The starting design is a 70-residue, three-helix minibinder that sits with its second and third helices against a cyclophilin-like domain-containing protein from Weissella. All structures here are predicted, and every binding call is computed from their interfaces rather than measured.

Target sequence: MAINSVTFGEQTLTITINGLDKMWSFKSNLVILYTHIAGATLDNEALAEPKGMKWPGLRVPGKYAGTFILEGEKTFYNAEIGGSDVIVVQLHDEEYVRLVLSVDDGVDIVNTINQHVM

Starting design: DLRERYRRELLRLRAYFRESARRYPGNPDYREAAAQVQLMLRVVGRIADEDLRGFFDAALDVIRELEAAQ

Structure prediction before any mutation:
Amino acid sequence: MAINSVTFGEQTLTITINGLDKMWSFKSNLVILYTHIAGATLDNEALAEPKGMKWPGLRVPGKYAGTFILEGEKTFYNAEIGGSDVIVVQLHDEEYVRLVLSVDDGVDIVNTINQHVM
Amino acid sequence: DLRERYRRELLRLRAYFRESARRYPGNPDYREAAAQVQLMLRVVGRIADEDLRGFFDAALDVIRELEAAQ
Repeated sequence: MAINSVTFGEQTLTITINGLDKMWSFKSNLVILYTHIAGATLDNEALAEPKGMKWPGLRVPGKYAGTFILEGEKTFYNAEIGGSDVIVVQLHDEEYVRLVLSVDDGVDIVNTINQHVM
Repeated sequence: DLRERYRRELLRLRAYFRESARRYPGNPDYREAAAQVQLMLRVVGRIADEDLRGFFDAALDVIRELEAAQ
């Protein structure tokens, strides 16, 4: 099972964080209105970028879970190096300015998110 | 007081995961969850209340999922 599942509701995108990643990230799910999404991209190199200060939680090599703060902006990570596609979902009017998530079928998910945003 | 109550809750949670790991040794998730609770105990004095609440809510959901799978 992928560490994140994505559900497309009528007005909301729901990210379900599966298994023990709930405890690493301090979240069971995220529910985001489509009107709060600026766009999504597939970006398998996102995990190589500077992430800022993790607040709070566990750091494990190759796995990033929870809230990271860089230049006053919060990014939610639940992603690991290798295996699954990594997507970046850019947000506005939310606590997080972006989500960085490992998902199965990342191209399809990105395209579907962007279709709801248009 | 409030931090001591959180610490006591974390100790109970660790005891649950450690005992469950002994009871169900074929599922490594119990031991891994216990290890995460141990890390939380190390930082319980420095974590914001809201983040600790999120951790407890997430841990309860994990317990529900693990027990449903047993």

The site is a helical stretch of the target bearing Leu20, Lys22, Met23 and Trp24, together with nearby loops. Target Met23 is surrounded by binder Phe17, Ala33, Gln36, Phe55, Ala59 and Val62, while target Phe26 meets binder Met40, Asp51, Phe55 and Ala58. Along binder helix 3, Asp51 and Asp61 hydrogen-bond to target Trp55 and Ser28 respectively, and Glu65 pairs with target Lys22. This design is the first running best.

The predicted affinity of the E65W variant, set against the running best, comes out far behind. Binder Glu65, near the end of helix 3, forms a salt bridge with target Lys22, and tryptophan replaces that charge with a bulky neutral ring. The variant cannot be placed reliably on the target, so either the lost charge or the added bulk could be responsible.

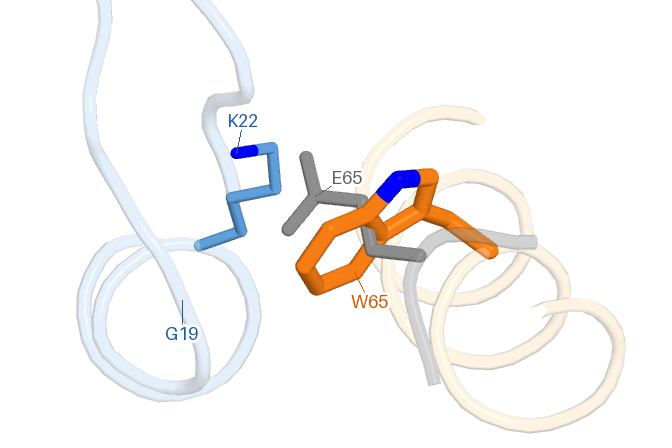
E65W laid onto the earlier design's pose near target Gly19 and Lys22, with the old side chain gray, the new one orange and target residues blue. These views use one predicted model apiece and draw its polar contacts as dashes; the discussion ignores those that don't recur across predictions.

According to the structural model, E65D greatly decreases binding to the target. Aspartate keeps the negative charge but is one methylene shorter, and no dependable bound arrangement emerges. In this sequence background, the shorter reach may make target Lys22 harder to engage.

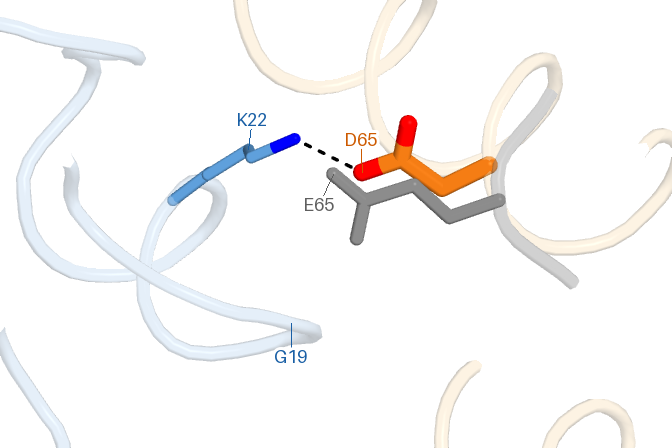
E65D beside target Gly19 and Lys22.

Q36I on the target: probable impairment, and a large one. Binder Gln36, in helix 2, hydrogen-bonds to the backbone of target Met23 and rests against Met23, Trp24 and Leu58. An isoleucine side chain cannot make that bond, which may be costly when nothing else changes, though the variant's placement is too uncertain to confirm it.

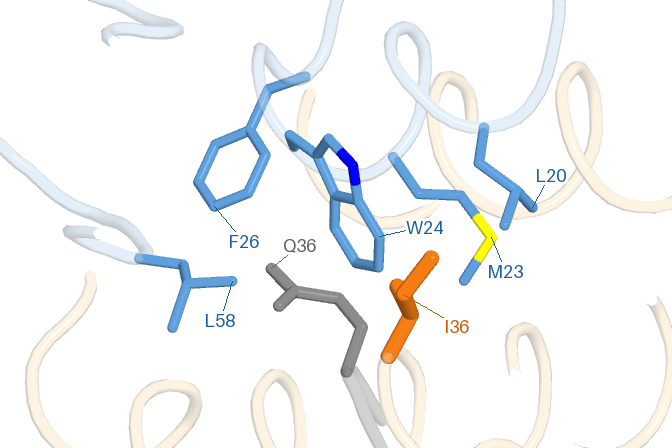
Q36I laid onto the earlier design's pose, with target Met23, Trp24 and Leu58.

If we introduce M40V, what we expect to see is tighter binding. Binder position 40, in helix 2, touches target Phe26 as either methionine or valine, while binder Ala58 loses its contact with that ring. The contacts alone do not explain the gain; perhaps a compact, less flexible side chain fits beside the ring at lower cost. M40V is carried forward as the running best.

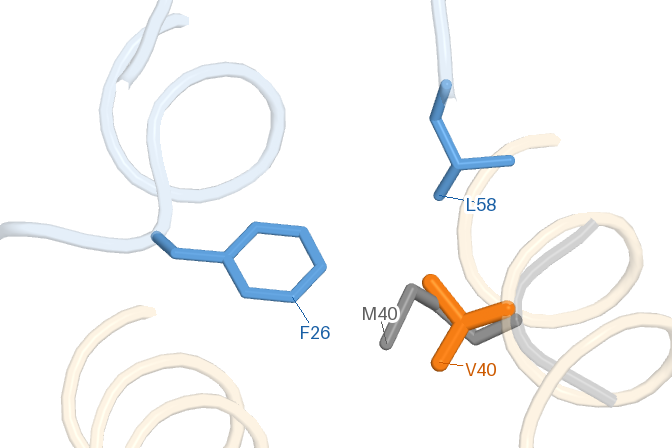
M40V with target Phe26 and Leu58.

Looking at F17I/D29M/E65N today. Predicted call: sharply reduces binding. In the running best, Phe17 reaches from helix 1 to target Met23, Asp29 in helix 2 lies against target Leu20, and Glu65 pairs with target Lys22. The mutations remove an aromatic ring and two negative charges, including the salt-bridging one. The model finds no convincing complex, and the loss cannot be assigned to any one mutation.

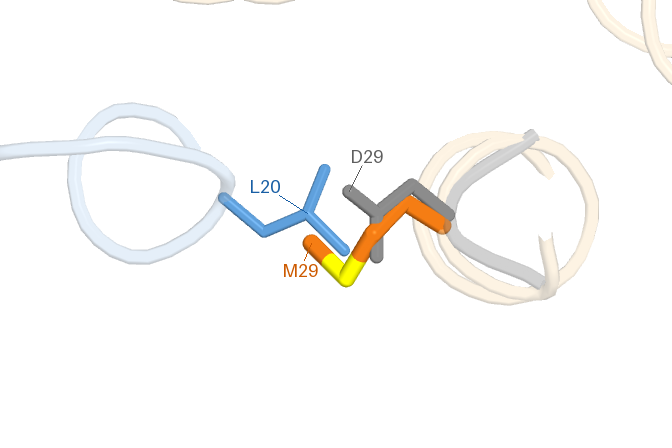
D29M laid onto the earlier design's pose beside target Leu20.

The modelled interaction between the target and the D57E/A58Q variant suffers badly. In binder helix 3, Asp57 only grazes target Ser28, and Ala58 sits against target Lys22. Both side chains grow, and the binder's position becomes uncertain. Glutamine may crowd a space suited to alanine, but its effect is not separated from that of D57E.

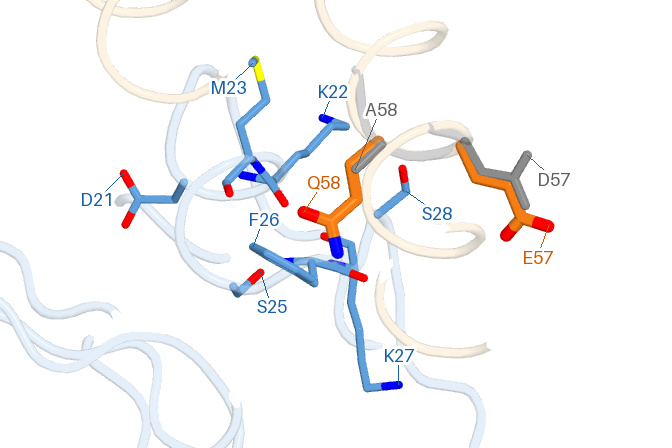
D57E/A58Q laid onto the earlier design's pose, with target Lys22, Phe26, Lys27 and Ser28.

Set against the running best, the computed affinity of V40F/F55Y/A59L comes out far behind. These binder positions line the hydrophobic centre: Val40 meets target Phe26, Ala59 meets target Met23, and Phe55 touches both. Every replacement is larger, so overpacking is a reasonable guess, although there is no trustworthy pose in which to check it.

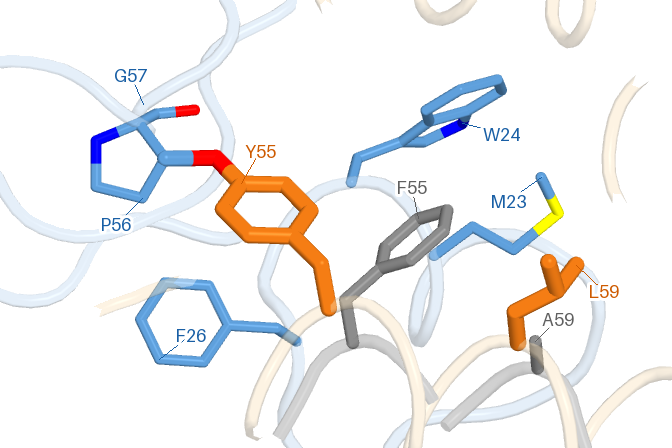
F55Y/A59L with target Met23, Trp24 and Phe26.

According to the structural model, F55Y alone strongly decreases binding. Binder Tyr55 still lies against target Met23 and Phe26, as phenylalanine does, so no lost partner accounts for the drop. The only chemical difference is a hydroxyl, which probably pays a price for leaving water and entering tight, nonpolar surroundings. This mutation could also explain much of the preceding result.

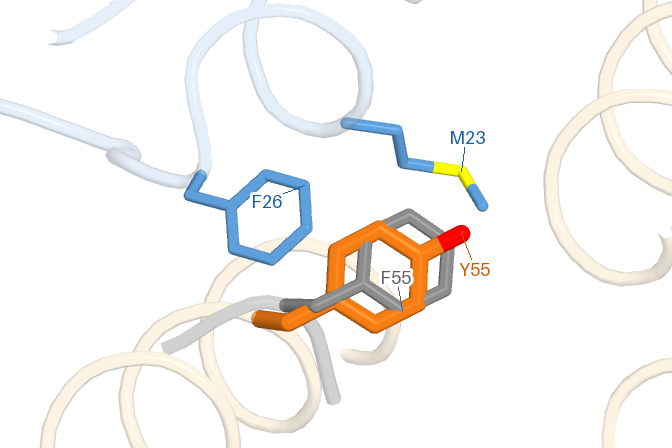
F55Y with target Met23 and Phe26.

Q36I/V43R on the target: probable improvement. Binder Ile36 gives up the backbone hydrogen bond but stays against target Met23 and Trp24. Further along helix 2, Val43 has no consistent target contact, whereas the longer Arg43 reaches target Leu58, plausibly using the nonpolar stem of its side chain. Target Trp24 also gains a hydrogen bond from binder Glu32 and packing from binder Leu39.

Q36I fares poorly by itself in the starting design, so its effect seems to depend on its neighbours, here Val40 and Arg43. Whether isoleucine now helps or is merely tolerated is unresolved. Both mutations join M40V in the running best.

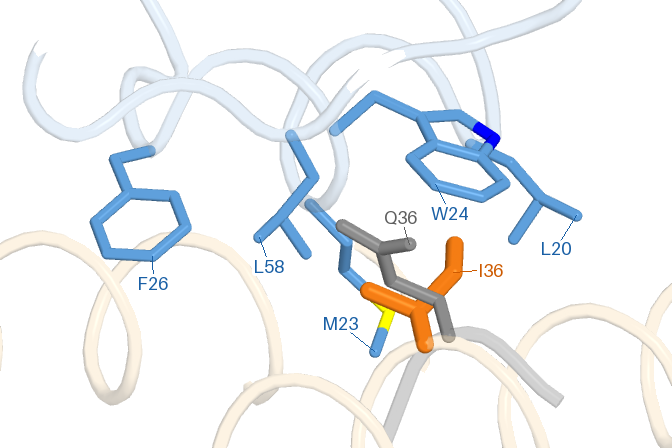
Q36I with target Met23, Trp24 and Leu58.

If we introduce D49E/F56I/E65D, the prediction is tighter binding. Binder positions 49 and 56, in helix 3, make no lasting contact with the target before or after. Asp65 keeps the salt bridge to target Lys22, and binder Asp61 adds packing against target Ser28 to its existing hydrogen bond.

Aspartate can therefore reach the lysine in this model, despite the result for E65D in the starting design. The accompanying or earlier mutations may seat helix 3 a little differently, but the contacts do not show which change brings the gain. All three are carried into the running best.

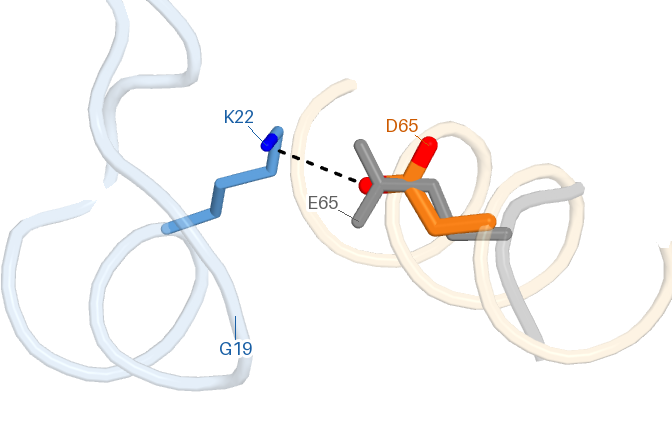
E65D near target Gly19 and Lys22.

Looking at D29N/D51W/D61Y today. Predicted call: greatly reduces binding. Binder Asn29 stays against target Leu20. Binder Trp51 spreads over target Phe26, Lys27, Trp55, Pro56 and Thr67, a wider footprint than that of Asp51, but loses the hydrogen bond to Trp55. Likewise, binder Tyr61 still touches target Lys22 and Ser28 but no longer hydrogen-bonds to the serine. Extra aromatic surface appears a poor trade for those bonds and for negative charge near the target's lysines, though the three effects are not separated.

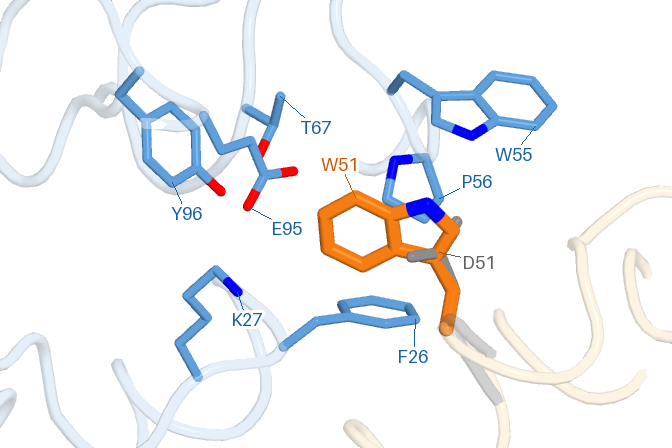
D51W with target Phe26, Lys27, Trp55, Pro56 and Thr67.

The predicted interaction between the target and the E32S/A33E variant suffers heavily. In binder helix 2, Glu32 lies along target Leu20 and hydrogen-bonds to Trp24, while Ala33 fits against target Met23. The variant has no well-defined binding mode. Serine is probably too short to reach the tryptophan, and glutamate would bring bulk and charge up to the methionine; either could do the damage.

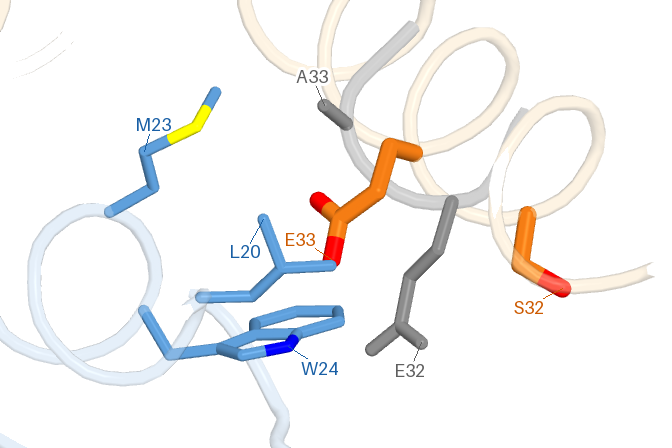
E32S/A33E laid onto the earlier design's pose, with target Leu20, Met23 and Trp24.

The modelled affinity of the I47V variant, set against the running best, comes out about even. Ile47, in the binder loop between helices 2 and 3, touches target Phe26 and Pro56. Valine, one carbon smaller, keeps only Pro56, which suggests that reaching Phe26 from here adds little. The running best retains Ile47.

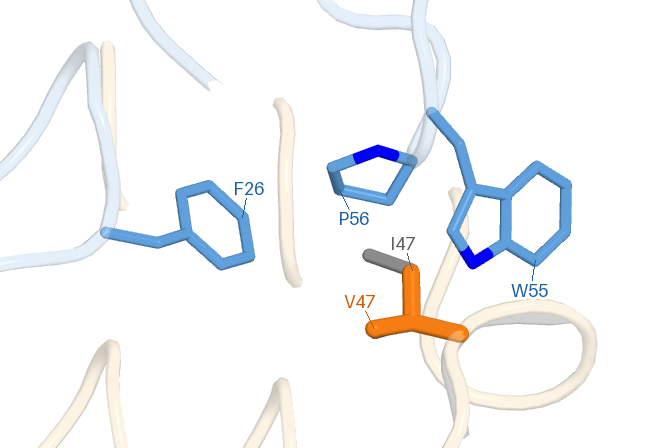
I47V with target Phe26, Trp55 and Pro56.

According to the structural model, I36N/R43I/I47E decreases binding by a wide margin. In the running best, Ile36 covers target Met23 and Trp24, Arg43 reaches target Leu58, and Ile47 meets target Phe26 and Pro56. The mutations offer polar or charged groups to these nonpolar surfaces and shorten position 43. That mismatch is a plausible cause, but the complex is too uncertain to apportion blame.

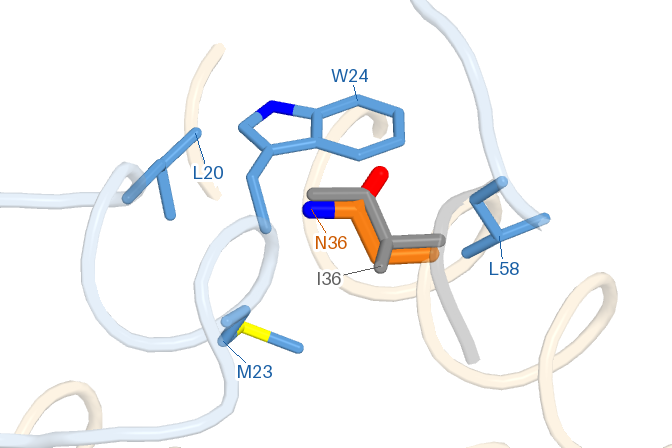
I36N with target Leu20, Met23, Trp24 and Leu58.

D29L on the target: probable wash. Binder Leu29 rests on target Leu20 as aspartate does, and binder Ile36 picks up a contact with Leu20 too. Pairing two leucines looks attractive, but this end of helix 2 may be too exposed to profit from it. Asp29 stays.

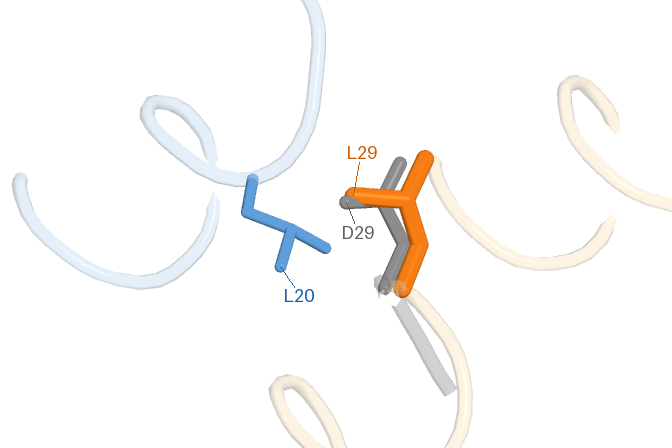
D29L beside target Leu20.

If we introduce G45N, what we expect to see is roughly steady binding. Binder position 45, late in helix 2, has no regular contact with the target as glycine or as asparagine, which probably explains the indifference. The mutation is not kept.

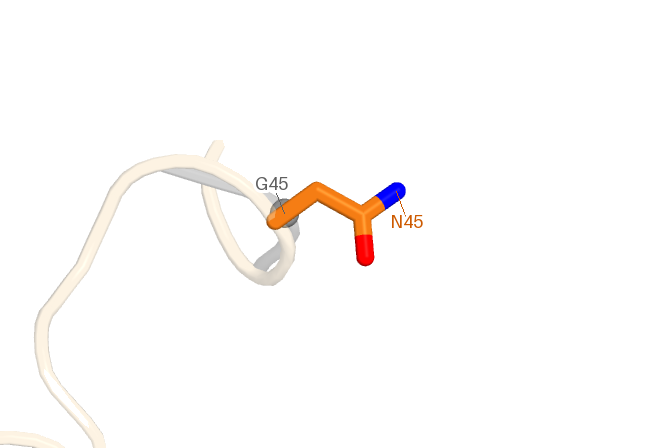
G45N, with no target residue close enough to be drawn.

The best design overall is the starting sequence with Q36I/M40V/V43R/D49E/F56I/E65D. It is predicted to bind far better than the start, and its interface is modelled with confidence.

Final design: DLRERYRRELLRLRAYFRESARRYPGNPDYREAAAIVQLVLRRVGRIAEEDLRGFIDAALDVIRDLEAAQ

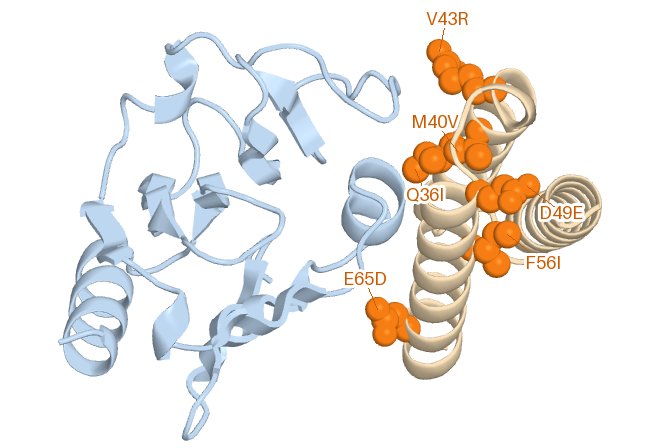
The whole final complex, with the target pale blue, the binder pale orange and side chains that differ from the start as orange spheres.

The predictions favor a close, nonpolar fit around target Met23 and Phe26. On the binder, that means Phe17, Ile36 and Val62 around the methionine, small alanines at 33 and 59, valine in preference to methionine at 40, and phenylalanine rather than tyrosine at 55. Beside this centre, the best design holds target Trp24 with binder Glu32, Ile36 and Leu39, reaches target Leu58 with the long Arg43, and covers target Pro56 from position 47, where isoleucine and valine serve about equally.

They also favor acidic side chains along binder helix 3: Asp51 for target Trp55, Asp61 for target Ser28, and a carboxylate at 65 for target Lys22. Aspartate at 65 and isoleucine at 36 do well only in combination with other mutations, so they should be judged in the full sequence. Leucine at binder position 29 and asparagine at 45 make little predicted difference. The changes to avoid, several of them seen only in groups, are added bulk or polarity in the hydrophobic centre and aromatic or other neutral replacements for the acids that bond to the target.